# Editing a minibinder against an IrrE N-terminal-like domain

The starting design is a 94-residue minibinder that rests its second and third helices, and the loop between them, against an IrrE N-terminal-like domain-containing protein from Candidatus Saccharibacteria.

Target sequence, possibly one domain of the protein: MTSLIDRLRHDYPQFVFCPGQTAHWAPDGRTIYYDRDDLTTLHELGHALLGHDTYRQDAELLQIERQAWLKAQQIAPHYGLSISDEVIEQALDSYRDWLHARSICPKCGQTGWQSRVDLTYTCPNCGSHWTANSAKRTTLRRYLVNRSKDQ

Starting binder: MSQLEELLFLVEELEKAVETKEIRKKFNAVLDKYFNMDPNEKVDSQVYKTFGELFEVRKMGLVKDEKAKKMLKKSVKKLKKLVKQAIKEKEARQ

This is the structural model for those sequences.
């Protein structure tokens, strides 16, 4: 009766596996925090194997998360698990929703876009600029900023 | 390939896929292009408005709801026209 975690510790001795309240990858200590969900545990191993660290742009987050799920999907059969494409798309949908919500103009409600340079958002309808809080798990907050777009 | 030409390709692939099992994959590819667009290339604000419509269609349950699928078809047709016009206008400035 060998648990998934015991097998992962054996197969990946380069990583530390710790139980956590939420599953996540902590690159500074090469630590995979696992929860009771085997698939999210494999997802965090995917981040670890790919050497993921930080991101800046919204598009980078989706790429990083997709890559980790694809790696987990590749690994899962070795442990008697399977990850369908549907599971992957459902997991990514929460990121799509959160990232889209960050891009909605707080003044007029239109969908805006994120600057690649300073990572602020701009409304193409009314010209407002804003930032958004970074924590996915907290209530989304958007903060209007003052800057001239045209000058 | 410019980002507008890439977007047009993805939109046309989604249009072809609407009645197929590939609809969700092709739809998500178009949505994900929204996050990858370089805002320094000027596009009509109606393009961003139409992406907003696509995100609302996703919230309605794309493959579970015939109203959502009808709205998808309408928004995809609109996005295709807008992107084609944007490509044409960009070429006219060169």
């Amino acid at each position: 009766m060998t648990s998934l975690i015991d097998r992962l510790r054996h197969d990946y001795p380069q990583f530390v596996f710790c139980p956590g309240q939420t599953a996540h990858w902590a690159p500074d200590g090469r630590t995979i925090y696992y929860d009771r969900d085997d698939l999210t545990t494999l997802h965090e191993l995917g981040h670890a194997l790919l050497g993921h660290d930080t991101y800046r742009q919204d598009a980078e987050l989706l790429q990083i998360e997709r890559q980790a799920w694809l790696k987990a999907q590749q690994i899962a059969p070795h442990y008697g698990l399977s990850i369908s494409d549907e599971v992957i798309e459902q997991a990514l949908d929460s990121y799509r929703d959160w990232l889209h919500a960050r891009s909605i103009c707080p003044k007029c409600g239109q969908t805006g876009w994120q600057s690649r340079v300073d990572l602020t958002y701009t409304c193409p309808n009314c010209g407002s600029h804003w930032t958004a809080n970074s924590a996915k798990r907290t209530t989304l907050r958007r903060y209007l900023v003052n800057r001239s777009k045209d000058q | 390939m410019s980002q507008l030409e890439e977007l047009l390709f993805l939109v046309e692939e989604l249009e072809k896929a609407v009645e197929t099992k590939e609809i969700r994959k092709k739809f998500n590819a178009v949505l994900d292009k929204y996050f990858n667009m370089d805002p320094n290339e000027k596009v009509d604000s109606q393009v961003y408005k139409t992406f907003g419509e696509l995100f609302e269609v996703r919230k309605m349950g794309l493959v579970k709801d015939e109203k959502a699928k009808k709205m998808l078809k309408k928004s995809v047709k609109k996005l295709k026209k807008l992107v084609k016009q944007a490509i044409k206008e960009k070429e006219a400035r060169q």

Binder helix 2 meets a mostly helical surface of charged and nonpolar side chains. The following loop lies against target W113 and R116, and helix 3 runs from target P124 to D93 and D97. The structures and the direction of every binding change come from computation, and none has been checked by experiment.

Each mutant is made from the template, meaning the best design so far. Residues belong to the binder unless marked as the target's.

## F35->M

F35, on helix 2, nestles among target A59, L62, R96, L99 and H100. What happens when methionine takes its place?

The edit is expected to reduce affinity. M35 touches only target L99, and neighboring Y34 loses its contacts, although V43 gains one with target W113. A slender chain probably cannot cover the surface that the ring spans.

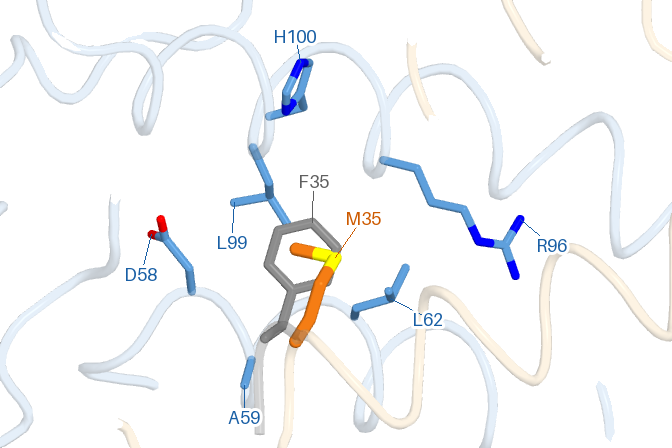
F35->M near target A59, L62, R96, L99 and H100, with the old side chain gray, the new one orange and target residues blue. Only one of the repeated predictions is pictured each time, with dashes for its possible hydrogen bonds; the text goes by what most predictions agree on, which may be fewer bonds.

## D32->E/G52->L

D32, on helix 2, forms salt bridges with target R66 and R96, while G52 on helix 3 just grazes target H100 and T111. How does enlarging both affect binding?

A large drop in affinity is predicted. E32 keeps both bridges and adds target L62, and L52 reaches target Q110, but Y34, F35 and S45 each lose a contact. The added bulk may disturb the surrounding fit, though neither edit can be singled out.

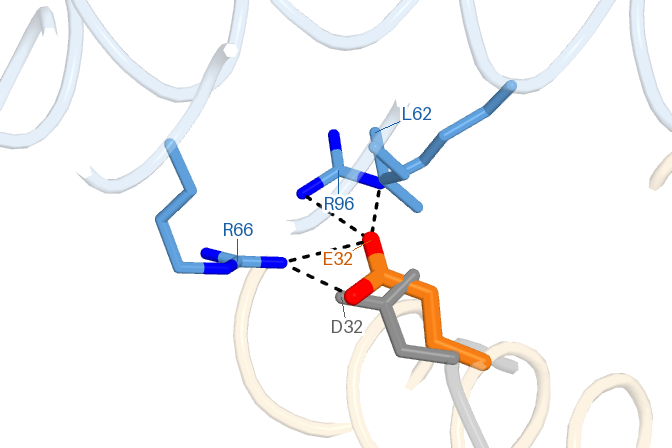
D32->E beside target L62, R66 and R96.

## R58->Y

R58, on helix 3, pairs its positive charge with target D93 and D97. What does tyrosine do here?

It is expected to reduce affinity. Y58 finds no lasting partner, the binder shifts, and Y34 and F35 lose contacts. A neutral ring cannot form salt bridges, which likely accounts for the loss.

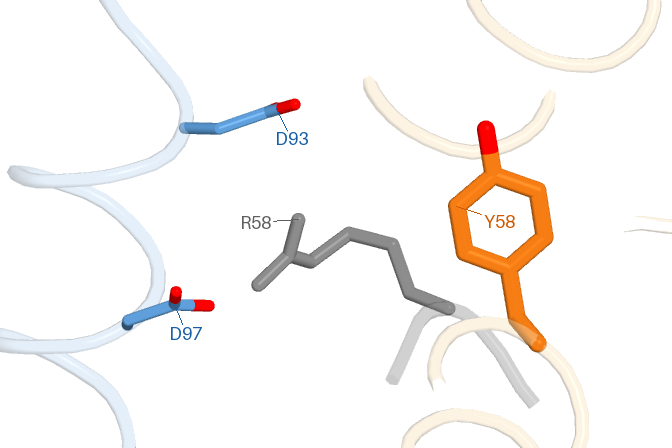
R58->Y beside target D93 and D97.

## R58->V

Suppose the same arginine, bridging target D93 and D97, becomes a small, branched valine. How does that compare with the template?

Predicted affinity falls sharply. V58 has no stable contact, and Y34 and F35 again lose some of theirs, while L31 picks up target R96. Valine seems to lack both the reach and the charge for this acidic patch.

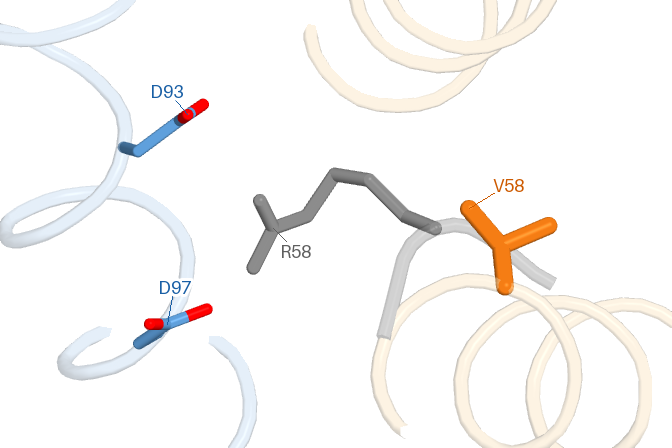
R58->V with target D93 and D97.

## M37->L

M37, in the loop after helix 2, only brushes target R116. What follows from exchanging it for leucine?

The exchange is expected to enhance affinity, and this mutant becomes the template. The backbone of L37 hydrogen-bonds to target R116, and D32 now touches target L62. Since the new bond uses the main chain, leucine may act by settling the loop into a suitable shape.

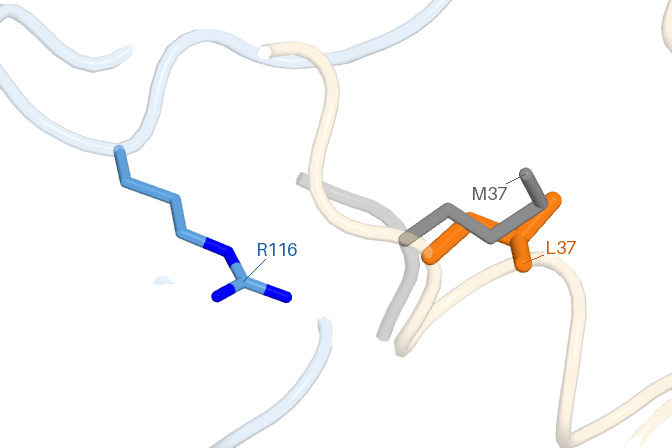
M37->L next to target R116.

## N36->E

N36 ends helix 2 and hydrogen-bonds through its backbone to target R116. Does a negative charge here make a difference?

Predicted affinity is essentially unchanged, so the template keeps N36. E36 makes the same backbone bond, which presumably depends little on the side chain, and forms no salt bridge with the arginine.

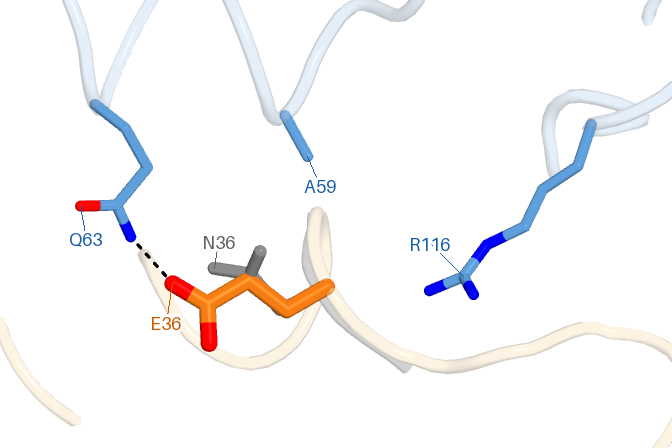
N36->E near target A59, Q63 and R116.

## Y34->K/R58->K

Y34, on helix 2, leans on target T111 and hydrogen-bonds to target S103 and the backbone of target G112. R58 bridges target D93 and D97 and bonds to the former's backbone. What if both become lysine?

Together they are expected to enhance affinity, and both join L37 in the template. K34 keeps both hydrogen bonds but leaves target T111, while K58 keeps both salt bridges but drops the backbone bond. Target R96 now touches K58 and F55 and parts from F35. Lysine's flexible chain and charged amino tip plausibly suit both polar sites, but the credit cannot be divided.

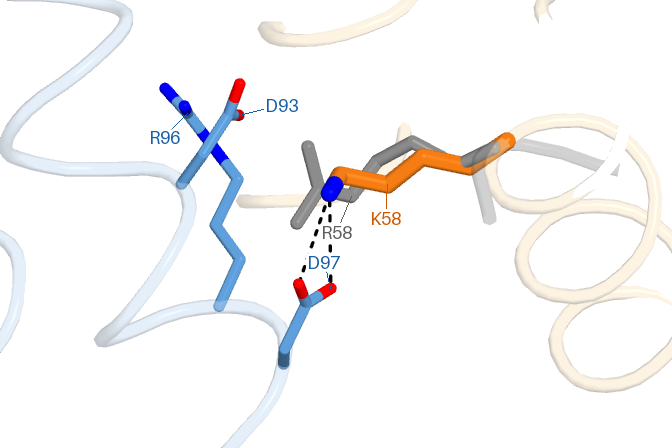
R58->K among target D93, R96 and D97.

## Q46->E

Q46, on helix 3, has no persistent contact with the target. What comes of making it acidic?

Little change in affinity is expected, and the edit is not kept. E46 also stays clear of the target, so its charge probably has little to act on.

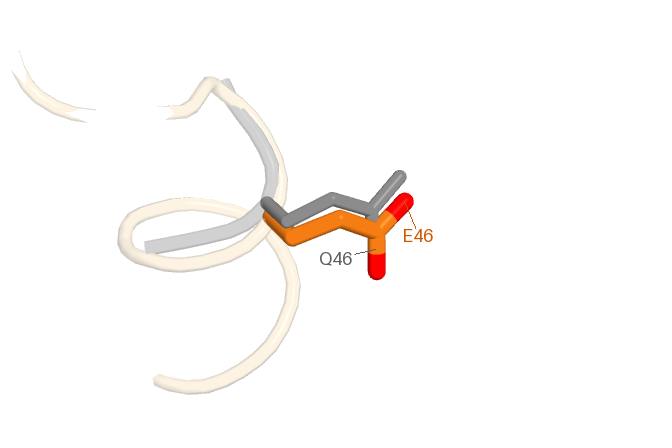
Q46->E, with no target residue near enough to draw.

## N36->E/V63->N

N36 offers its backbone to target R116, while V63 sits in a loop without a target partner. How does the design respond to glutamate and asparagine at these positions?

Modelled affinity stays about level, and the template stands. E36 keeps the backbone bond and also touches and hydrogen-bonds to target Q63, while N63 remains unengaged. An extra hydrogen bond need not bring a net gain, perhaps because it replaces bonds to water.

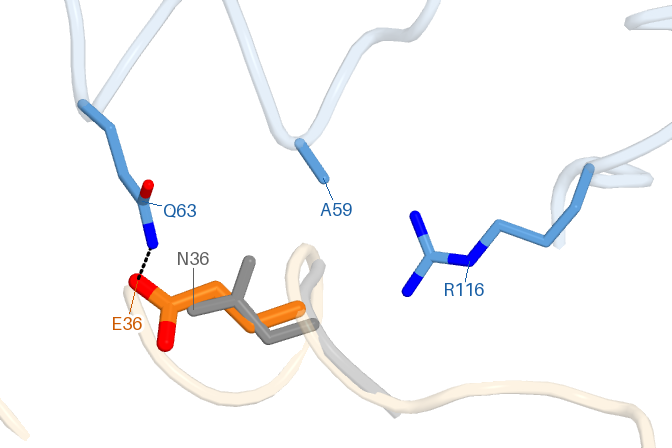
N36->E in this double mutant, with target A59, Q63 and R116.

## I23->V/N36->E

I23, on helix 2, makes no regular target contact, and N36 has its backbone bond to target R116. What if a smaller valine at 23 accompanies glutamate at 36?

No appreciable change in affinity is predicted, and neither edit is carried forward. V23 stays off the target and E36 makes just the backbone bond, so the interface seems to register neither edit.

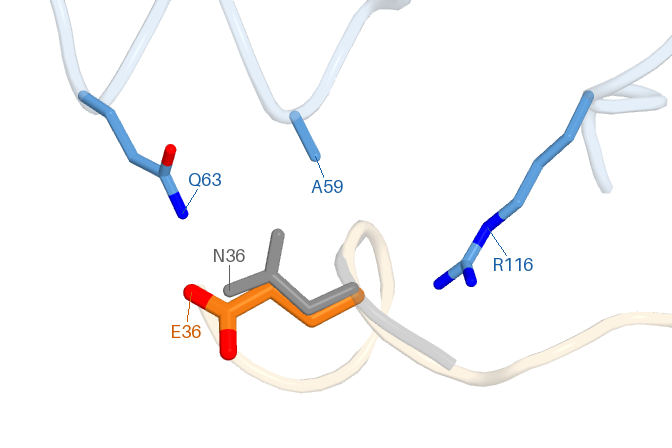
N36->E shown against target A59, Q63 and R116.

## F35->V/F55->Y

In the template, F35 lies against target A59, L62, L99 and H100, and F55 on helix 3 rests on target R96 and H100. What results from shrinking the first and adding a hydroxyl to the second?

The pair is expected to reduce affinity greatly. Y55 hydrogen-bonds to target D97 and still touches target H100, but V35 disengages, the binder moves, and K34 and N36 lose their hydrogen bonds. The missing ring at 35 is a likely cause, though this mutant alone cannot show it.

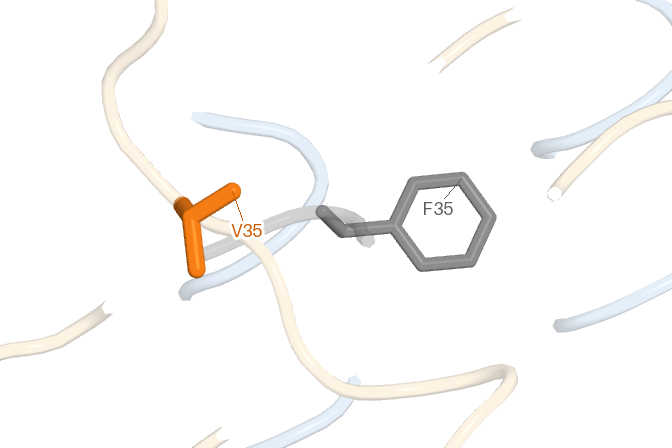
F35->V with the old binder overlaid on the new pose and no target residue close enough to draw.

## F35->L/P39->A

F35 covers the patch around target L62 and L99, while P39 in the loop sits against target W113 and R116. How do leucine and alanine fare?

Predicted affinity is much lower. The binder repositions, with L35 meeting target A59, E60 and Q63 and bonding through its backbone to target R116. A39 holds neither of proline's contacts. Changing two neighboring supports at once may let helix 2 slide.

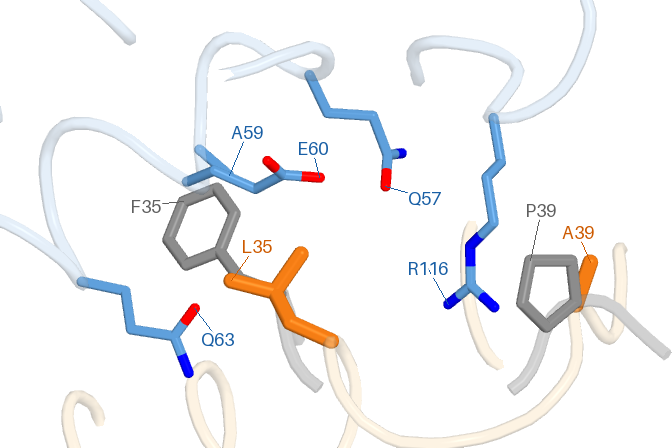
F35->L/P39->A with the old binder overlaid on the new pose, near target Q57, A59, E60, Q63 and R116.

## F55->V

F55 spans target R96 and H100. What is the effect of valine, also nonpolar but smaller?

This edit is expected to reduce affinity. V55 retains target H100 but loses target R96, while L31 and K34 gain contacts with target H100 and T111, respectively. Those gains apparently cannot replace the ring's broad surface.

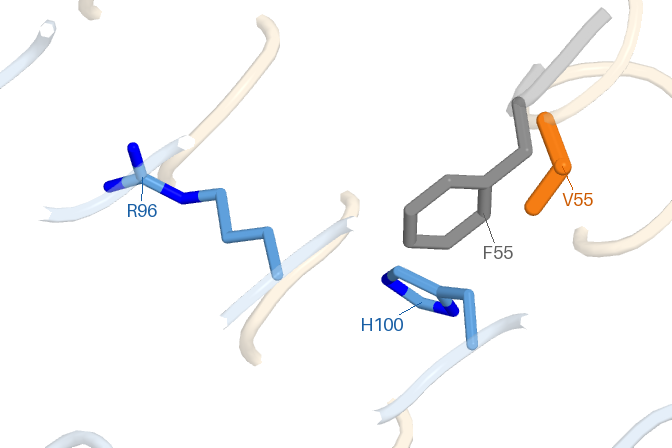
F55->V beside target R96 and H100.

## K34->L/F55->I

K34 hydrogen-bonds to target S103 and G112, and F55 contacts target R96 and H100. Where do two branched hydrocarbon side chains leave the design?

They leave it far below the template in predicted affinity. L34 loses hold of the target, and I55 touches only target H100. F35 and S45 also shed contacts, although F51 reaches target T111. Leucine's side chain cannot donate hydrogen bonds, which may compound the loss of the ring at 55.

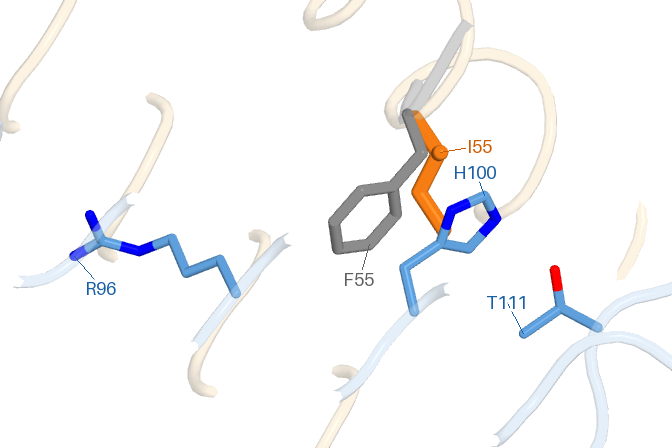
F55->I near target R96, H100 and T111.

## F35->V

F35 contacts target A59, L62, L99 and H100. What does valine do here when F55 is left in place?

On its own, it is expected to reduce affinity severely. V35 disengages, the binder shifts, and the K34 and N36 hydrogen bonds disappear, just as in F35->V/F55->Y. This edit is therefore enough to produce those changes, suggesting that the ring positions its neighbors too.

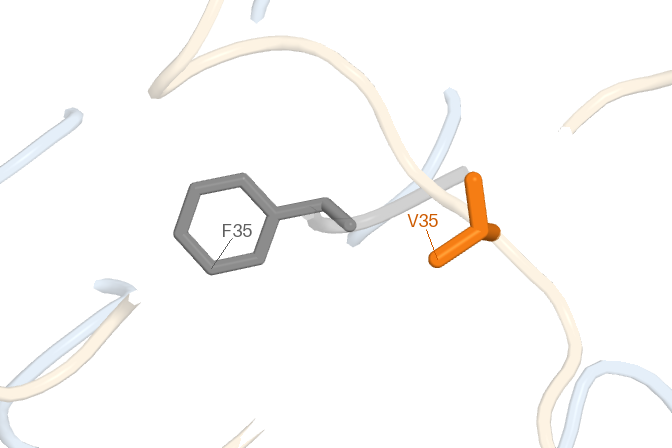
F35->V alone, with the old binder superimposed on the new pose and no target residue within drawing range.

## F55->S

F55 lays its ring on target R96 and H100. How does a small, polar serine compare?

Affinity is predicted to decline. S55 touches and hydrogen-bonds to target H100, but F35 loses that histidine and K34 loses its bond to target G112. As with valine, the smaller side chain misses target R96, so lost packing is a plausible cause.

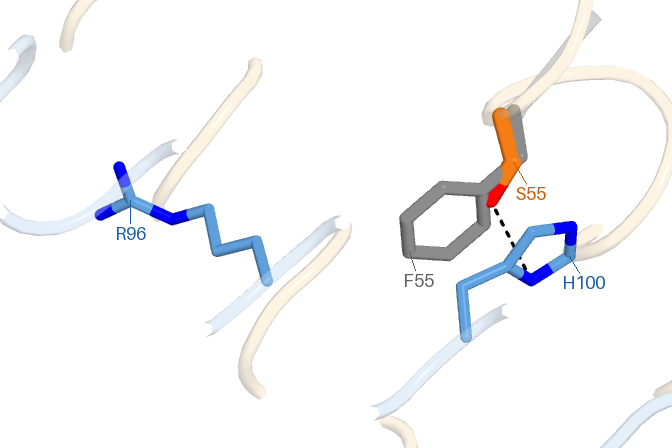
F55->S with target R96 and H100.

## R24->E/K34->E

In the template, R24 on helix 2 only skims target D93, while K34 bonds to target S103 and G112. What happens when both charges are reversed?

The reversal is expected to reduce affinity markedly. E24 has no settled contact, E34 moves to target Q63, and the displaced binder pulls F35 off target L62, L99 and H100. Charged glutamate cannot donate lysine's hydrogen bonds, and at 24 it may be repelled by target D93, so either edit could contribute.

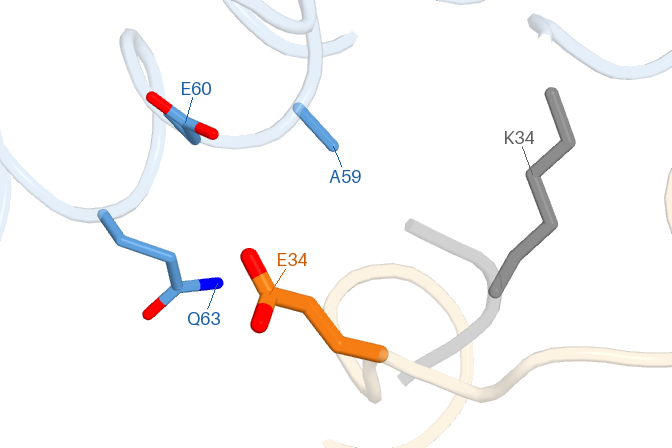
K34->E with the old binder overlaid on the new pose, near target A59, E60 and Q63.

## Y34->K/M37->L/R58->K

The best design overall carries these three edits. Its interface is modelled with confidence, and its predicted affinity is far above that of the start.

Final binder: MSQLEELLFLVEELEKAVETKEIRKKFNAVLDKKFNLDPNEKVDSQVYKTFGELFEVKKMGLVKDEKAKKMLKKSVKKLKKLVKQAIKEKEARQ

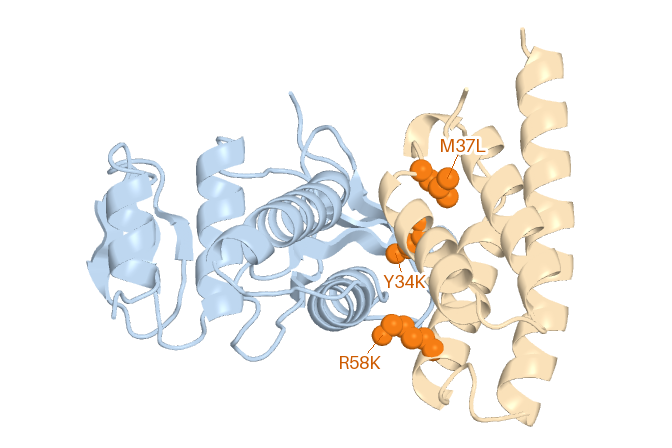
The whole final complex, with the target pale blue, the binder pale orange and the side chains that differ from the start as orange spheres.

## What this target wants from a binder

The predictions favor two aromatic rings flanked by polar contacts. F35 covers target A59, L62, L99 and H100, and F55 spans target R96 and H100. Position 58 calls for a long, positive side chain facing target D93 and D97, and position 34 for a hydrogen-bond donor reaching target S103 and G112. Lysine at both is the best combination tried, with leucine favored at 37 in the loop.

The favored design also keeps D32 paired with target R66 and R96, and P39 against target W113 and R116, though neither was edited alone. N28, S45, Y48 and K49 make further, untested contacts, while the substitutions tried at 23, 36, 46 and 63 appear neutral. The predictions argue against replacing either ring with a nonaromatic side chain, removing the charge at 58, or placing a side chain that cannot donate hydrogen bonds at 34.